Practice on a ubiquitin-conjugating fold: which side chains suit the first helix and its neighboring loops?

Near the start of the target's first helix, an isoleucine offers a greasy foothold in a stretch otherwise rich in lysine and arginine. The target is a UBC core domain-containing protein from Ascomycota, and UBC domains are the fold of ubiquitin-conjugating enzymes. A 70-residue minibinder of three helices covers this isoleucine, the basic residues beside it, and nearby loops that carry proline, tyrosine and valine. Structures and outcomes here are computed, not measured: each shift in binding is a structure prediction model's own scoring of that variant's interface. Every design changes the parent sequence, meaning the best so far, and a swap is carried forward only if it is predicted to improve on that parent.

Target sequence: MSSIRNKRLAKELKTISTQSHRGISVSAPSLEEILVVLEISDNPLYGDRYTLRMRVPAQYPIESPETQFIVTAGSPRVPLHPHVYSNGHICLDILYSGWSPVHGIMSLALSIQSMLAGNTLAQRPPDDEQYSGRVGAQSSKKTQFVFHDDTV
Starting binder sequence: DDDEYYRYFELFVYLLQLKSRIPPDDRAGQRYFRRAARRVDRRSRRAWRRDPEARPFYRYFRRRLFYRPR

Predicted complex (target, then binder):
Amino acid sequence: MSSIRNKRLAKELKTISTQSHRGISVSAPSLEEILVVLEISDNPLYGDRYTLRMRVPAQYPIESPETQFIVTAGSPRVPLHPHVYSNGHICLDILYSGWSPVHGIMSLALSIQSMLAGNTLAQRPPDDEQYSGRVGAQSSKKTQFVFHDDTV
Amino acid sequence: DDDEYYRYFELFVYLLQLKSRIPPDDRAGQRYFRRAARRVDRRSRRAWRRDPEARPFYRYFRRRLFYRPR
Repeated sequence: MSSIRNKRLAKELKTISTQSHRGISVSAPSLEEILVVLEISDNPLYGDRYTLRMRVPAQYPIESPETQFIVTAGSPRVPLHPHVYSNGHICLDILYSGWSPVHGIMSLALSIQSMLAGNTLAQRPPDDEQYSGRVGAQSSKKTQFVFHDDTV
Repeated sequence: DDDEYYRYFELFVYLLQLKSRIPPDDRAGQRYFRRAARRVDRRSRRAWRRDPEARPFYRYFRRRLFYRPR
């Protein structure tokens, strides 16, 4: 494992442990896997707890964490959102083309919390059934997302 | 000594942040940034060379900090 990845992540986790962010709880079972529990206080569409799994690659932070929603006992469902697939994959540019090393675990968590907080449409992406059936458990970093309806 | 390249890594991340805040039409700011970034790059090369696992990180920063559009 890269010493840069480990040092950067350790510094991030220490900062997170000393700071409080409303509706965001971070735990690190290992240096390769980070769990984030989100609560959305400002949007009645999102009354559950939602868990993100972030898998931290060897070249983090020049590569983004592989991030998706997962179902756990405390987080019973993947949030319904036009950019969140039913398999938990998230169509958000900060995870892909918009990523840079200036972002980190907390900034990702905040971006995703904000995406949910600002949403008013309780629906899946229009290609959800095709996408979820086609990719199965494949990594979201190996998937090509289709962005529709930019003209609406 | 072992932490020297990590301090340069942090400096390069900071340089990326600075670059993103400089308006494309601010010629004086762009020149100042390039001069500062080249100074940091020259000072950092010995540290980056010591660790082959750091090479992908250094290559990434070089591409992002010193890109010149045609």

The isoleucine is the target's Ile4. Around it, the starting binder places Tyr5, Tyr6, Phe9, Trp48 and Phe57. Binder Asp3 and Glu10 form salt bridges with target Lys7 and Lys11, while Val13, Leu16 and Tyr60 reach the loop at Pro101.

Binder Tyr6, on helix 1, lies against target Ile4, Lys7 and Arg8, and its side chain hydrogen-bonds to the backbone of Arg8. What follows from the swap of tyrosine 6 to phenylalanine, which removes only the hydroxyl?

Prediction: binding is essentially unchanged, so the parent stays. Phe6 still covers Lys7 and Arg8 but loses Ile4 and the hydrogen bond. Elsewhere, Tyr5 loses its hydrogen bond to Ser3 and Phe57 its contact with Ser2. The aromatic ring probably matters more here than the hydroxyl.

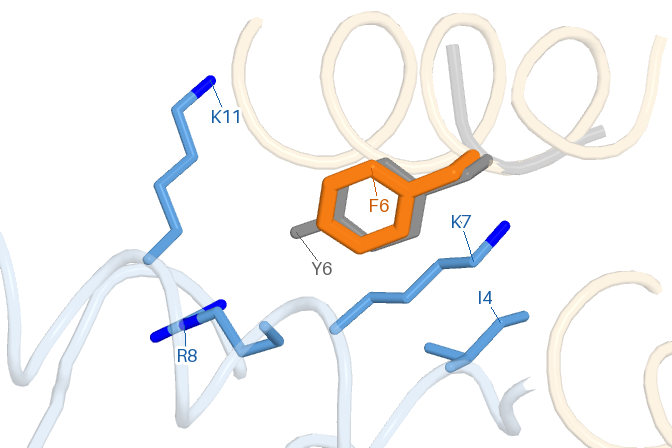
Tyrosine 6 to phenylalanine, with the old side chain in gray, the new one in orange, and target residues Ile4, Lys7, Arg8 and Lys11 in blue. These views use one predicted model apiece and draw its polar contacts as dashes; a bond that most other predictions lack is treated as absent in the text.

Binder Tyr60, on helix 3, sits against target Ile62 and Pro101. How does the complex respond to the swap of tyrosine 60 to glutamine?

Prediction: the complex is strongly destabilized. The model no longer settles on a placement it trusts, so there are no new contacts to read. A likely reason is that glutamine, polar and without a ring, is a poor partner for an isoleucine and a proline.

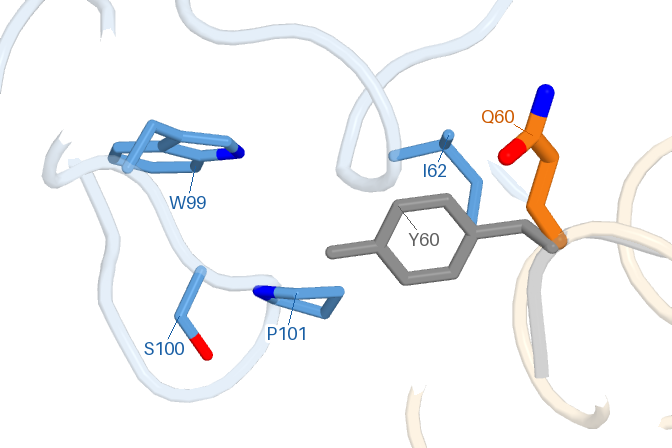
Tyrosine 60 to glutamine, shown with target residues Ile62, Trp99, Ser100 and Pro101.

Binder Phe9, in the middle of the helix 1 face, touches target Ile4 and Pro61. Can the site take a larger ring, through the swap of phenylalanine 9 to tryptophan?

Prediction: affinity is far lower. Again the model gives no placement reliable enough to interpret. Tryptophan is as greasy as phenylalanine but bulkier, so size is the likelier problem, though without a dependable structure this remains a guess.

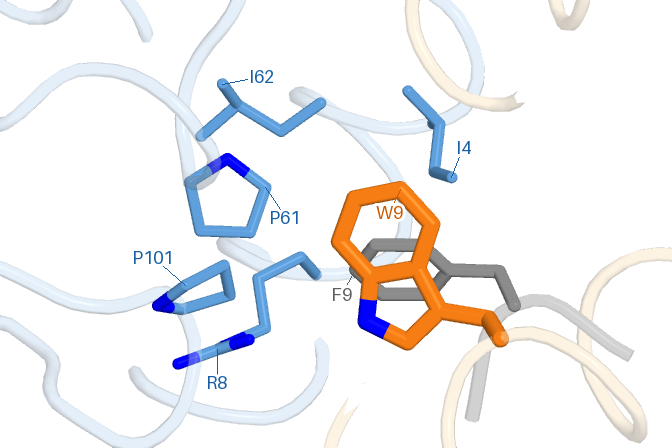
Phenylalanine 9 to tryptophan, shown with target residues Ile4, Arg8, Pro61, Ile62 and Pro101.

Binder Phe57, on helix 3, spans target Ser2, Ile4, Gln59 and Ile62. What does an added hydroxyl do in the swap of phenylalanine 57 to tyrosine?

Prediction: the swap is favored by the calculation, and Tyr57 joins the parent sequence. The ring keeps Ile4, Gln59 and Ile62, gives up Ser2, and gains target Tyr60. Its side chain also hydrogen-bonds to the backbone of Ala58 and Tyr60. The gain plausibly comes from adding polar contacts while keeping the aromatic ones.

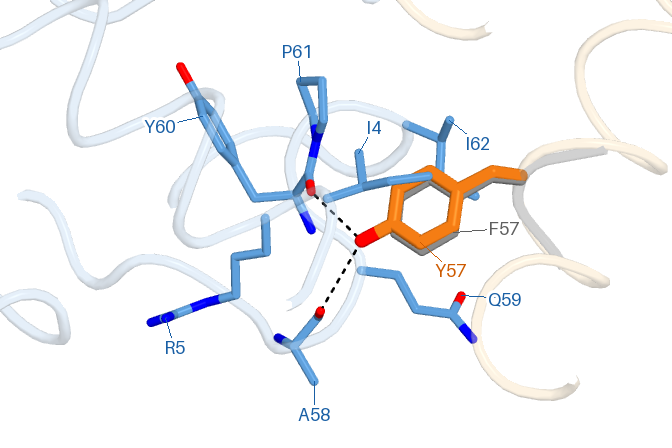
Phenylalanine 57 to tyrosine, shown with target residues Ile4, Arg5, Ala58, Gln59, Tyr60, Pro61 and Ile62.

In this new parent, Phe9 touches target Ile4, Arg8 and Pro61. Does a hydroxyl help here too, in the swap of phenylalanine 9 to tyrosine?

Prediction: binding is reduced. Tyr9 keeps Ile4 and Pro61 and exchanges its packing against Arg8 for a hydrogen bond to that residue, while binder Phe61 gains contact with Pro101. On paper that looks like a fair trade, so the contacts do not explain the loss. Perhaps this spot simply tolerates little added size or polarity.

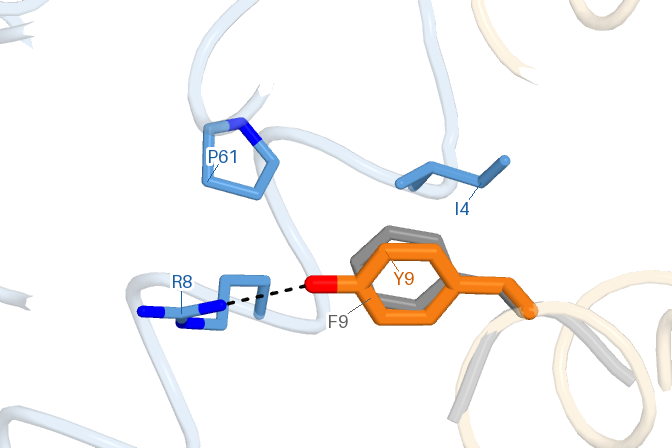
Phenylalanine 9 to tyrosine, shown with target residues Ile4, Arg8 and Pro61.

With Tyr57 in place, Tyr6 reaches target Ile4, Lys7, Arg8 and Lys11, and still hydrogen-bonds to the backbone of Arg8. Does the swap of tyrosine 6 to phenylalanine behave differently in this setting?

Prediction: affinity is about the same as the parent's. Phe6 holds Ile4, Lys7 and Arg8 but loses Lys11 and the hydrogen bond. As before, the ring seems to do most of the work.

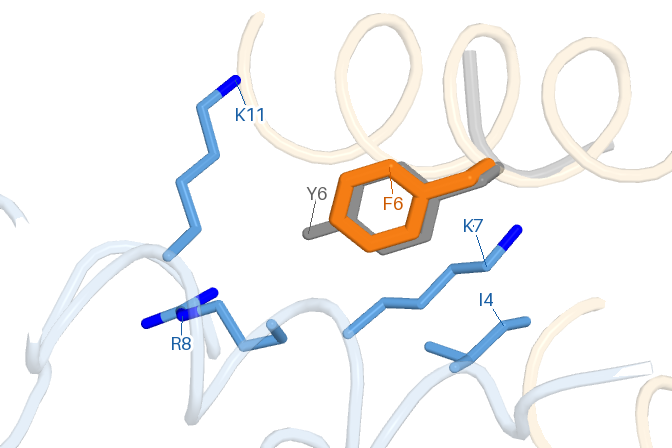
Tyrosine 6 to phenylalanine in the newer parent, shown with target residues Ile4, Lys7, Arg8 and Lys11.

Binder Gln17, toward the end of helix 1, only grazes target Val102. What happens if a negative charge goes there, with glutamine 17 to aspartate?

Prediction: the complex is neither stabilized nor destabilized. Asp17 rests a little more firmly against Val102, yet this brings no benefit. A charged group has little to offer a valine, which may be why the closer contact counts for so little.

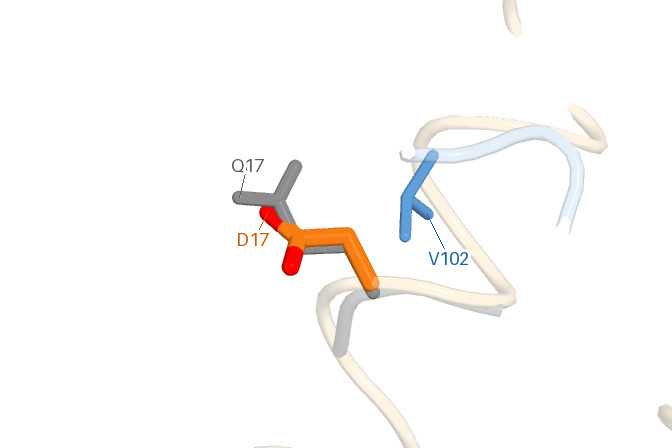
Glutamine 17 to aspartate, shown with target residue Val102.

Tyr6 sits among target Lys7, Arg8 and Lys11. What if it gains a positive charge of its own, by the swap of tyrosine 6 to lysine?

Prediction: the calculation strongly disfavors this design. Lys6 keeps no lasting contact with the target, whereas the tyrosine touched four residues. Like charges repel, and the ring is gone as well; either could contribute.

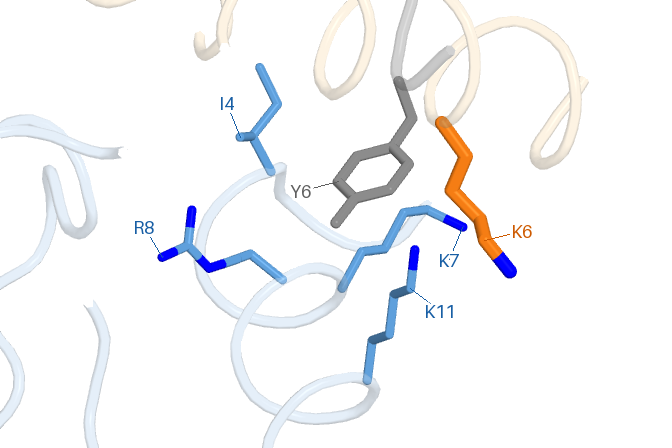
Tyrosine 6 to lysine, shown with target residues Ile4, Lys7, Arg8 and Lys11.

Binder Glu53, at the start of helix 3, makes only a fleeting contact with target Ser3. Would a greasy side chain do more, with glutamate 53 to leucine?

Prediction: binding is unchanged. Leu53 lies against Ser2 instead. A serine gives a greasy side chain little to hold, which fits the flat result.

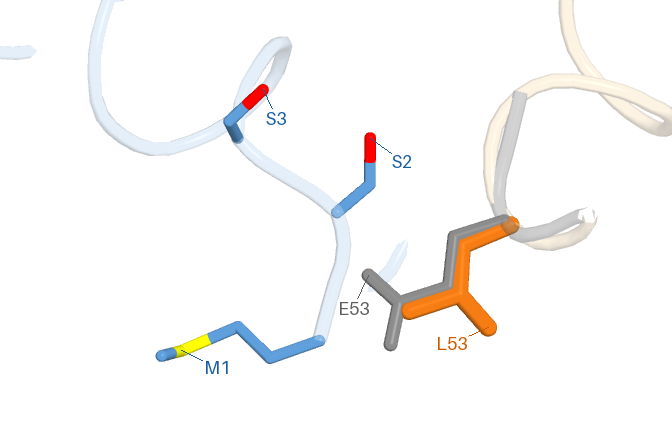
Glutamate 53 to leucine, shown with target residues Met1, Ser2 and Ser3.

Binder Asp2, in the loop before helix 1, lightly brushes target Met1 and Lys7. What does one more carbon do, in the swap of aspartate 2 to glutamate?

Prediction: affinity stays level. Glu2 loses even those light touches, but the negative charge remains. Contacts this weak probably carried little to begin with.

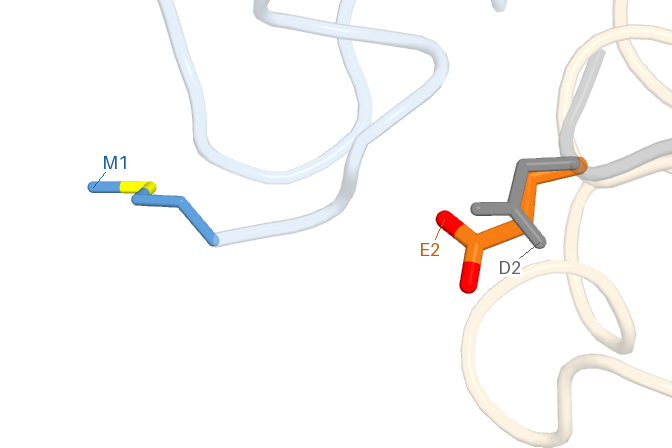
Aspartate 2 to glutamate, shown with target residue Met1.

Binder Glu10, on helix 1, forms a salt bridge with target Lys11. Is the same charge on a shorter side chain good enough, as in glutamate 10 to aspartate?

Prediction: the complex is destabilized. The salt bridge to Lys11 survives, but Tyr6 loses its hydrogen bond to the backbone of Arg8. That bond was also absent in the Phe6 designs, which held level, so its loss is a weak explanation. The shorter reach of aspartate may make the salt bridge less favorable.

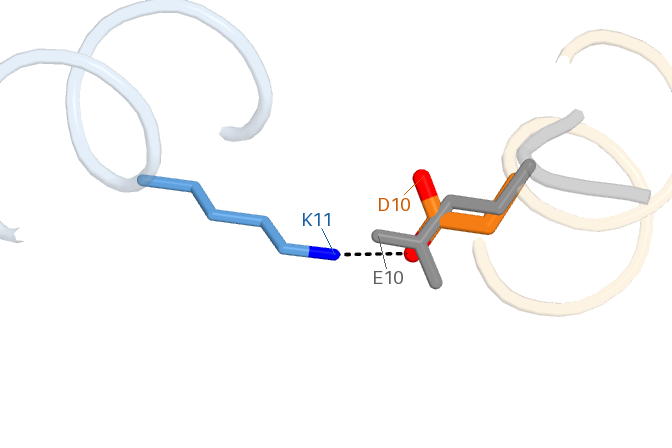
Glutamate 10 to aspartate, shown with target residue Lys11.

Binder Tyr5, near the start of helix 1, lies against target Ile4 and hydrogen-bonds through its side chain to the backbone of Ser2. What comes of tyrosine 5 to lysine?

Prediction: there is no real change in affinity. Lys5 still covers Ile4 and now hydrogen-bonds to Ser3. Around it, the backbone of Asp2 gains a hydrogen bond to Lys7 and Gln17 settles on Val102, while Tyr6 loses both Ile4 and its bond to the backbone of Arg8. Lysine's long carbon chain can plausibly stand in for part of the ring against Ile4.

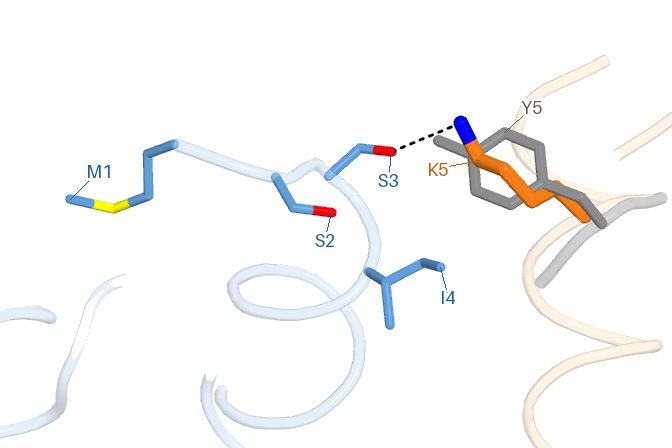
Tyrosine 5 to lysine, shown with target residues Met1, Ser2, Ser3 and Ile4.

Binder Arg64, further along helix 3, has no lasting contact with the target. Could a large aromatic find one, through arginine 64 to phenylalanine?

Prediction: the score holds steady. Phe64 makes no lasting contact either. A side chain that does not touch the target would be expected to have little direct effect.

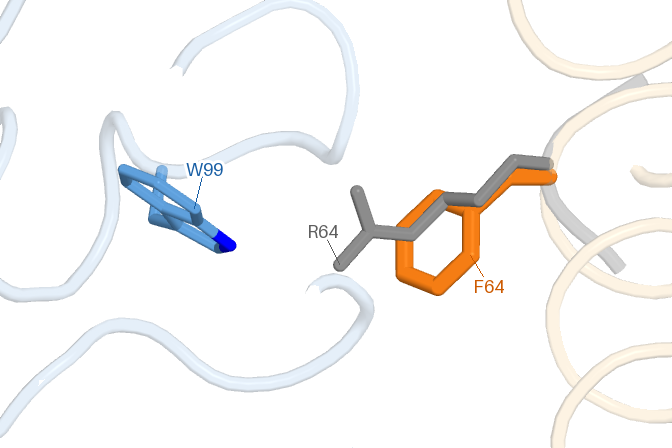
Arginine 64 to phenylalanine, shown with target residue Trp99.

Binder Ala54, on helix 3, just reaches target Ile4. What does a longer, charged side chain bring, in alanine 54 to glutamate?

Prediction: binding is about the same, despite a busier interface. Glu54 lies against Ser2 and Ile4 and hydrogen-bonds to Ser2 and to the backbone of Ser3 and Ile4. Tyr5 also gains Ser3 and Phe61 gains Pro101, while Pro56 loses Gln59. The contacts do not explain why so many additions yield nothing; a longer list is not always a better interface.

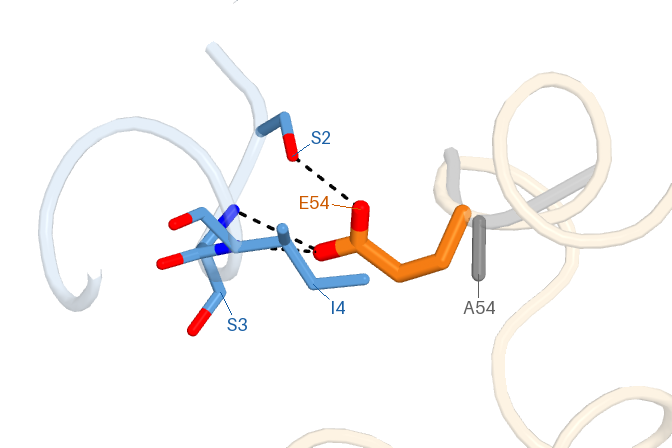
Alanine 54 to glutamate, shown with target residues Ser2, Ser3 and Ile4.

Tyr5 still covers Ile4 and hydrogen-bonds to the backbone of Ser2. What if it becomes smaller and purely greasy, with tyrosine 5 to leucine?

Prediction: the complex is stabilized, and Leu5 joins Tyr57 in the parent sequence. Leu5 keeps Ile4 but gives up the hydrogen bond. Glu53 now touches Met1 and hydrogen-bonds through its side chain to the backbone of Met1 and Ser2, while Tyr6 loses its bond to the backbone of Arg8. The smaller leucine may leave room for Glu53 to engage.

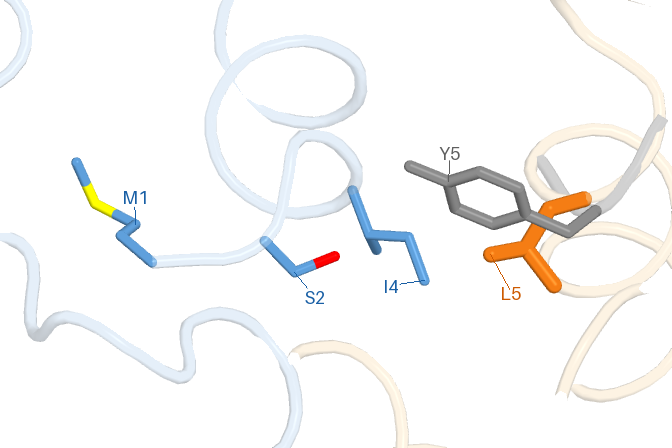
Tyrosine 5 to leucine, shown with target residues Met1, Ser2 and Ile4.

Tyr57 now spans target Ser2, Ile4, Gln59, Tyr60 and Ile62, with side-chain hydrogen bonds to the backbone of Ala58 and Tyr60. Can a flexible greasy residue replace it, by tyrosine 57 to methionine?

Prediction: affinity is lower, and Tyr57 stays. Met57 holds only Ile4 and Ile62, losing the other three residues and both hydrogen bonds. Methionine has neither ring nor hydroxyl, which fits the loss.

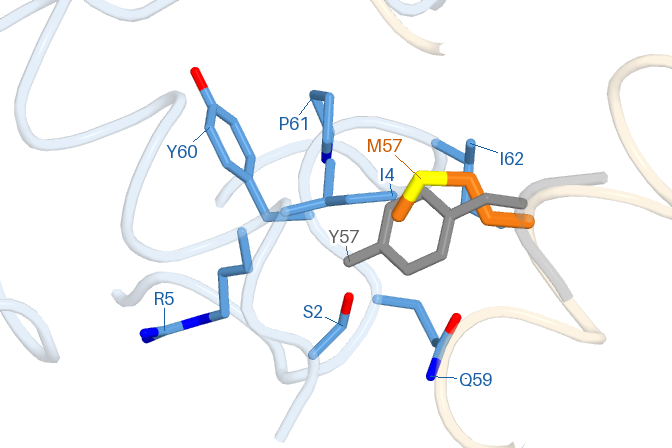
Tyrosine 57 to methionine, shown with target residues Ser2, Ile4, Arg5, Gln59, Tyr60, Pro61 and Ile62.

In this parent, Tyr6 rests against target Lys7 and Arg8. Is a hydroxyl without a ring enough, in tyrosine 6 to serine?

Prediction: the swap is expected to reduce affinity. Ser6 only skims Lys7, and Tyr57 loses Ser2. Serine is probably too small to cover the basic side chains that the ring covered.

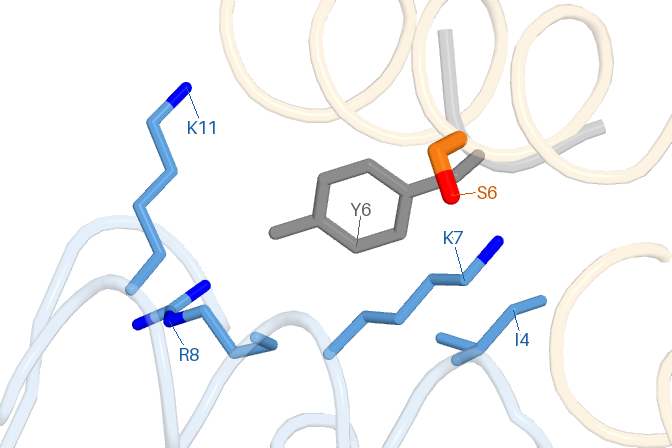
Tyrosine 6 to serine, shown with target residues Ile4, Lys7, Arg8 and Lys11.

The best design by prediction is therefore the starting binder with two swaps, tyrosine 5 to leucine and phenylalanine 57 to tyrosine. Its predicted affinity is far higher than that of the start, and its interface is modelled with confidence.

Final binder sequence: DDDELYRYFELFVYLLQLKSRIPPDDRAGQRYFRRAARRVDRRSRRAWRRDPEARPYYRYFRRRLFYRPR

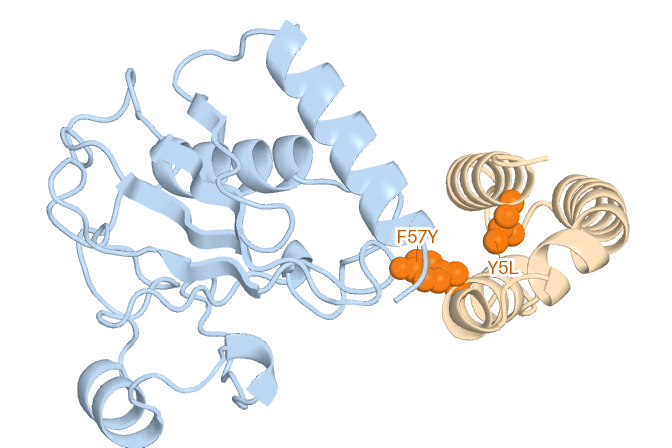
The whole final complex, with the target in pale blue, the binder in pale orange, and the side chains that differ from the start as orange spheres.

What does this target want from a binder? The predictions favor a greasy and aromatic center around Ile4, framed by negative charge. At position 5 they favor leucine, with tyrosine and lysine level with each other behind it. Position 6 wants an aromatic ring: tyrosine and phenylalanine score alike, while serine is worse and lysine far worse, so a small side chain or a positive charge beside Lys7, Arg8 and Lys11 is best avoided. Position 9 favors phenylalanine over both tyrosine and, by a wide margin, tryptophan.

Position 57 favors tyrosine, which joins a ring to hydrogen bonds with the target's backbone; phenylalanine and methionine both score lower. Position 60 favors tyrosine against Ile62 and Pro101, and glutamine there is costly. Position 10 favors glutamate over aspartate for Lys11, even though both form the salt bridge.

Asp3, Val13, Leu16 and Trp48 also touch the target in the final model, but they were never varied, so their importance is only inferred from contacts. Positions 2, 17, 53, 54 and 64 tolerated the one swap tried at each. Those swaps came before Leu5, however, and Glu53 has since gained contacts, so its tolerance may not carry over.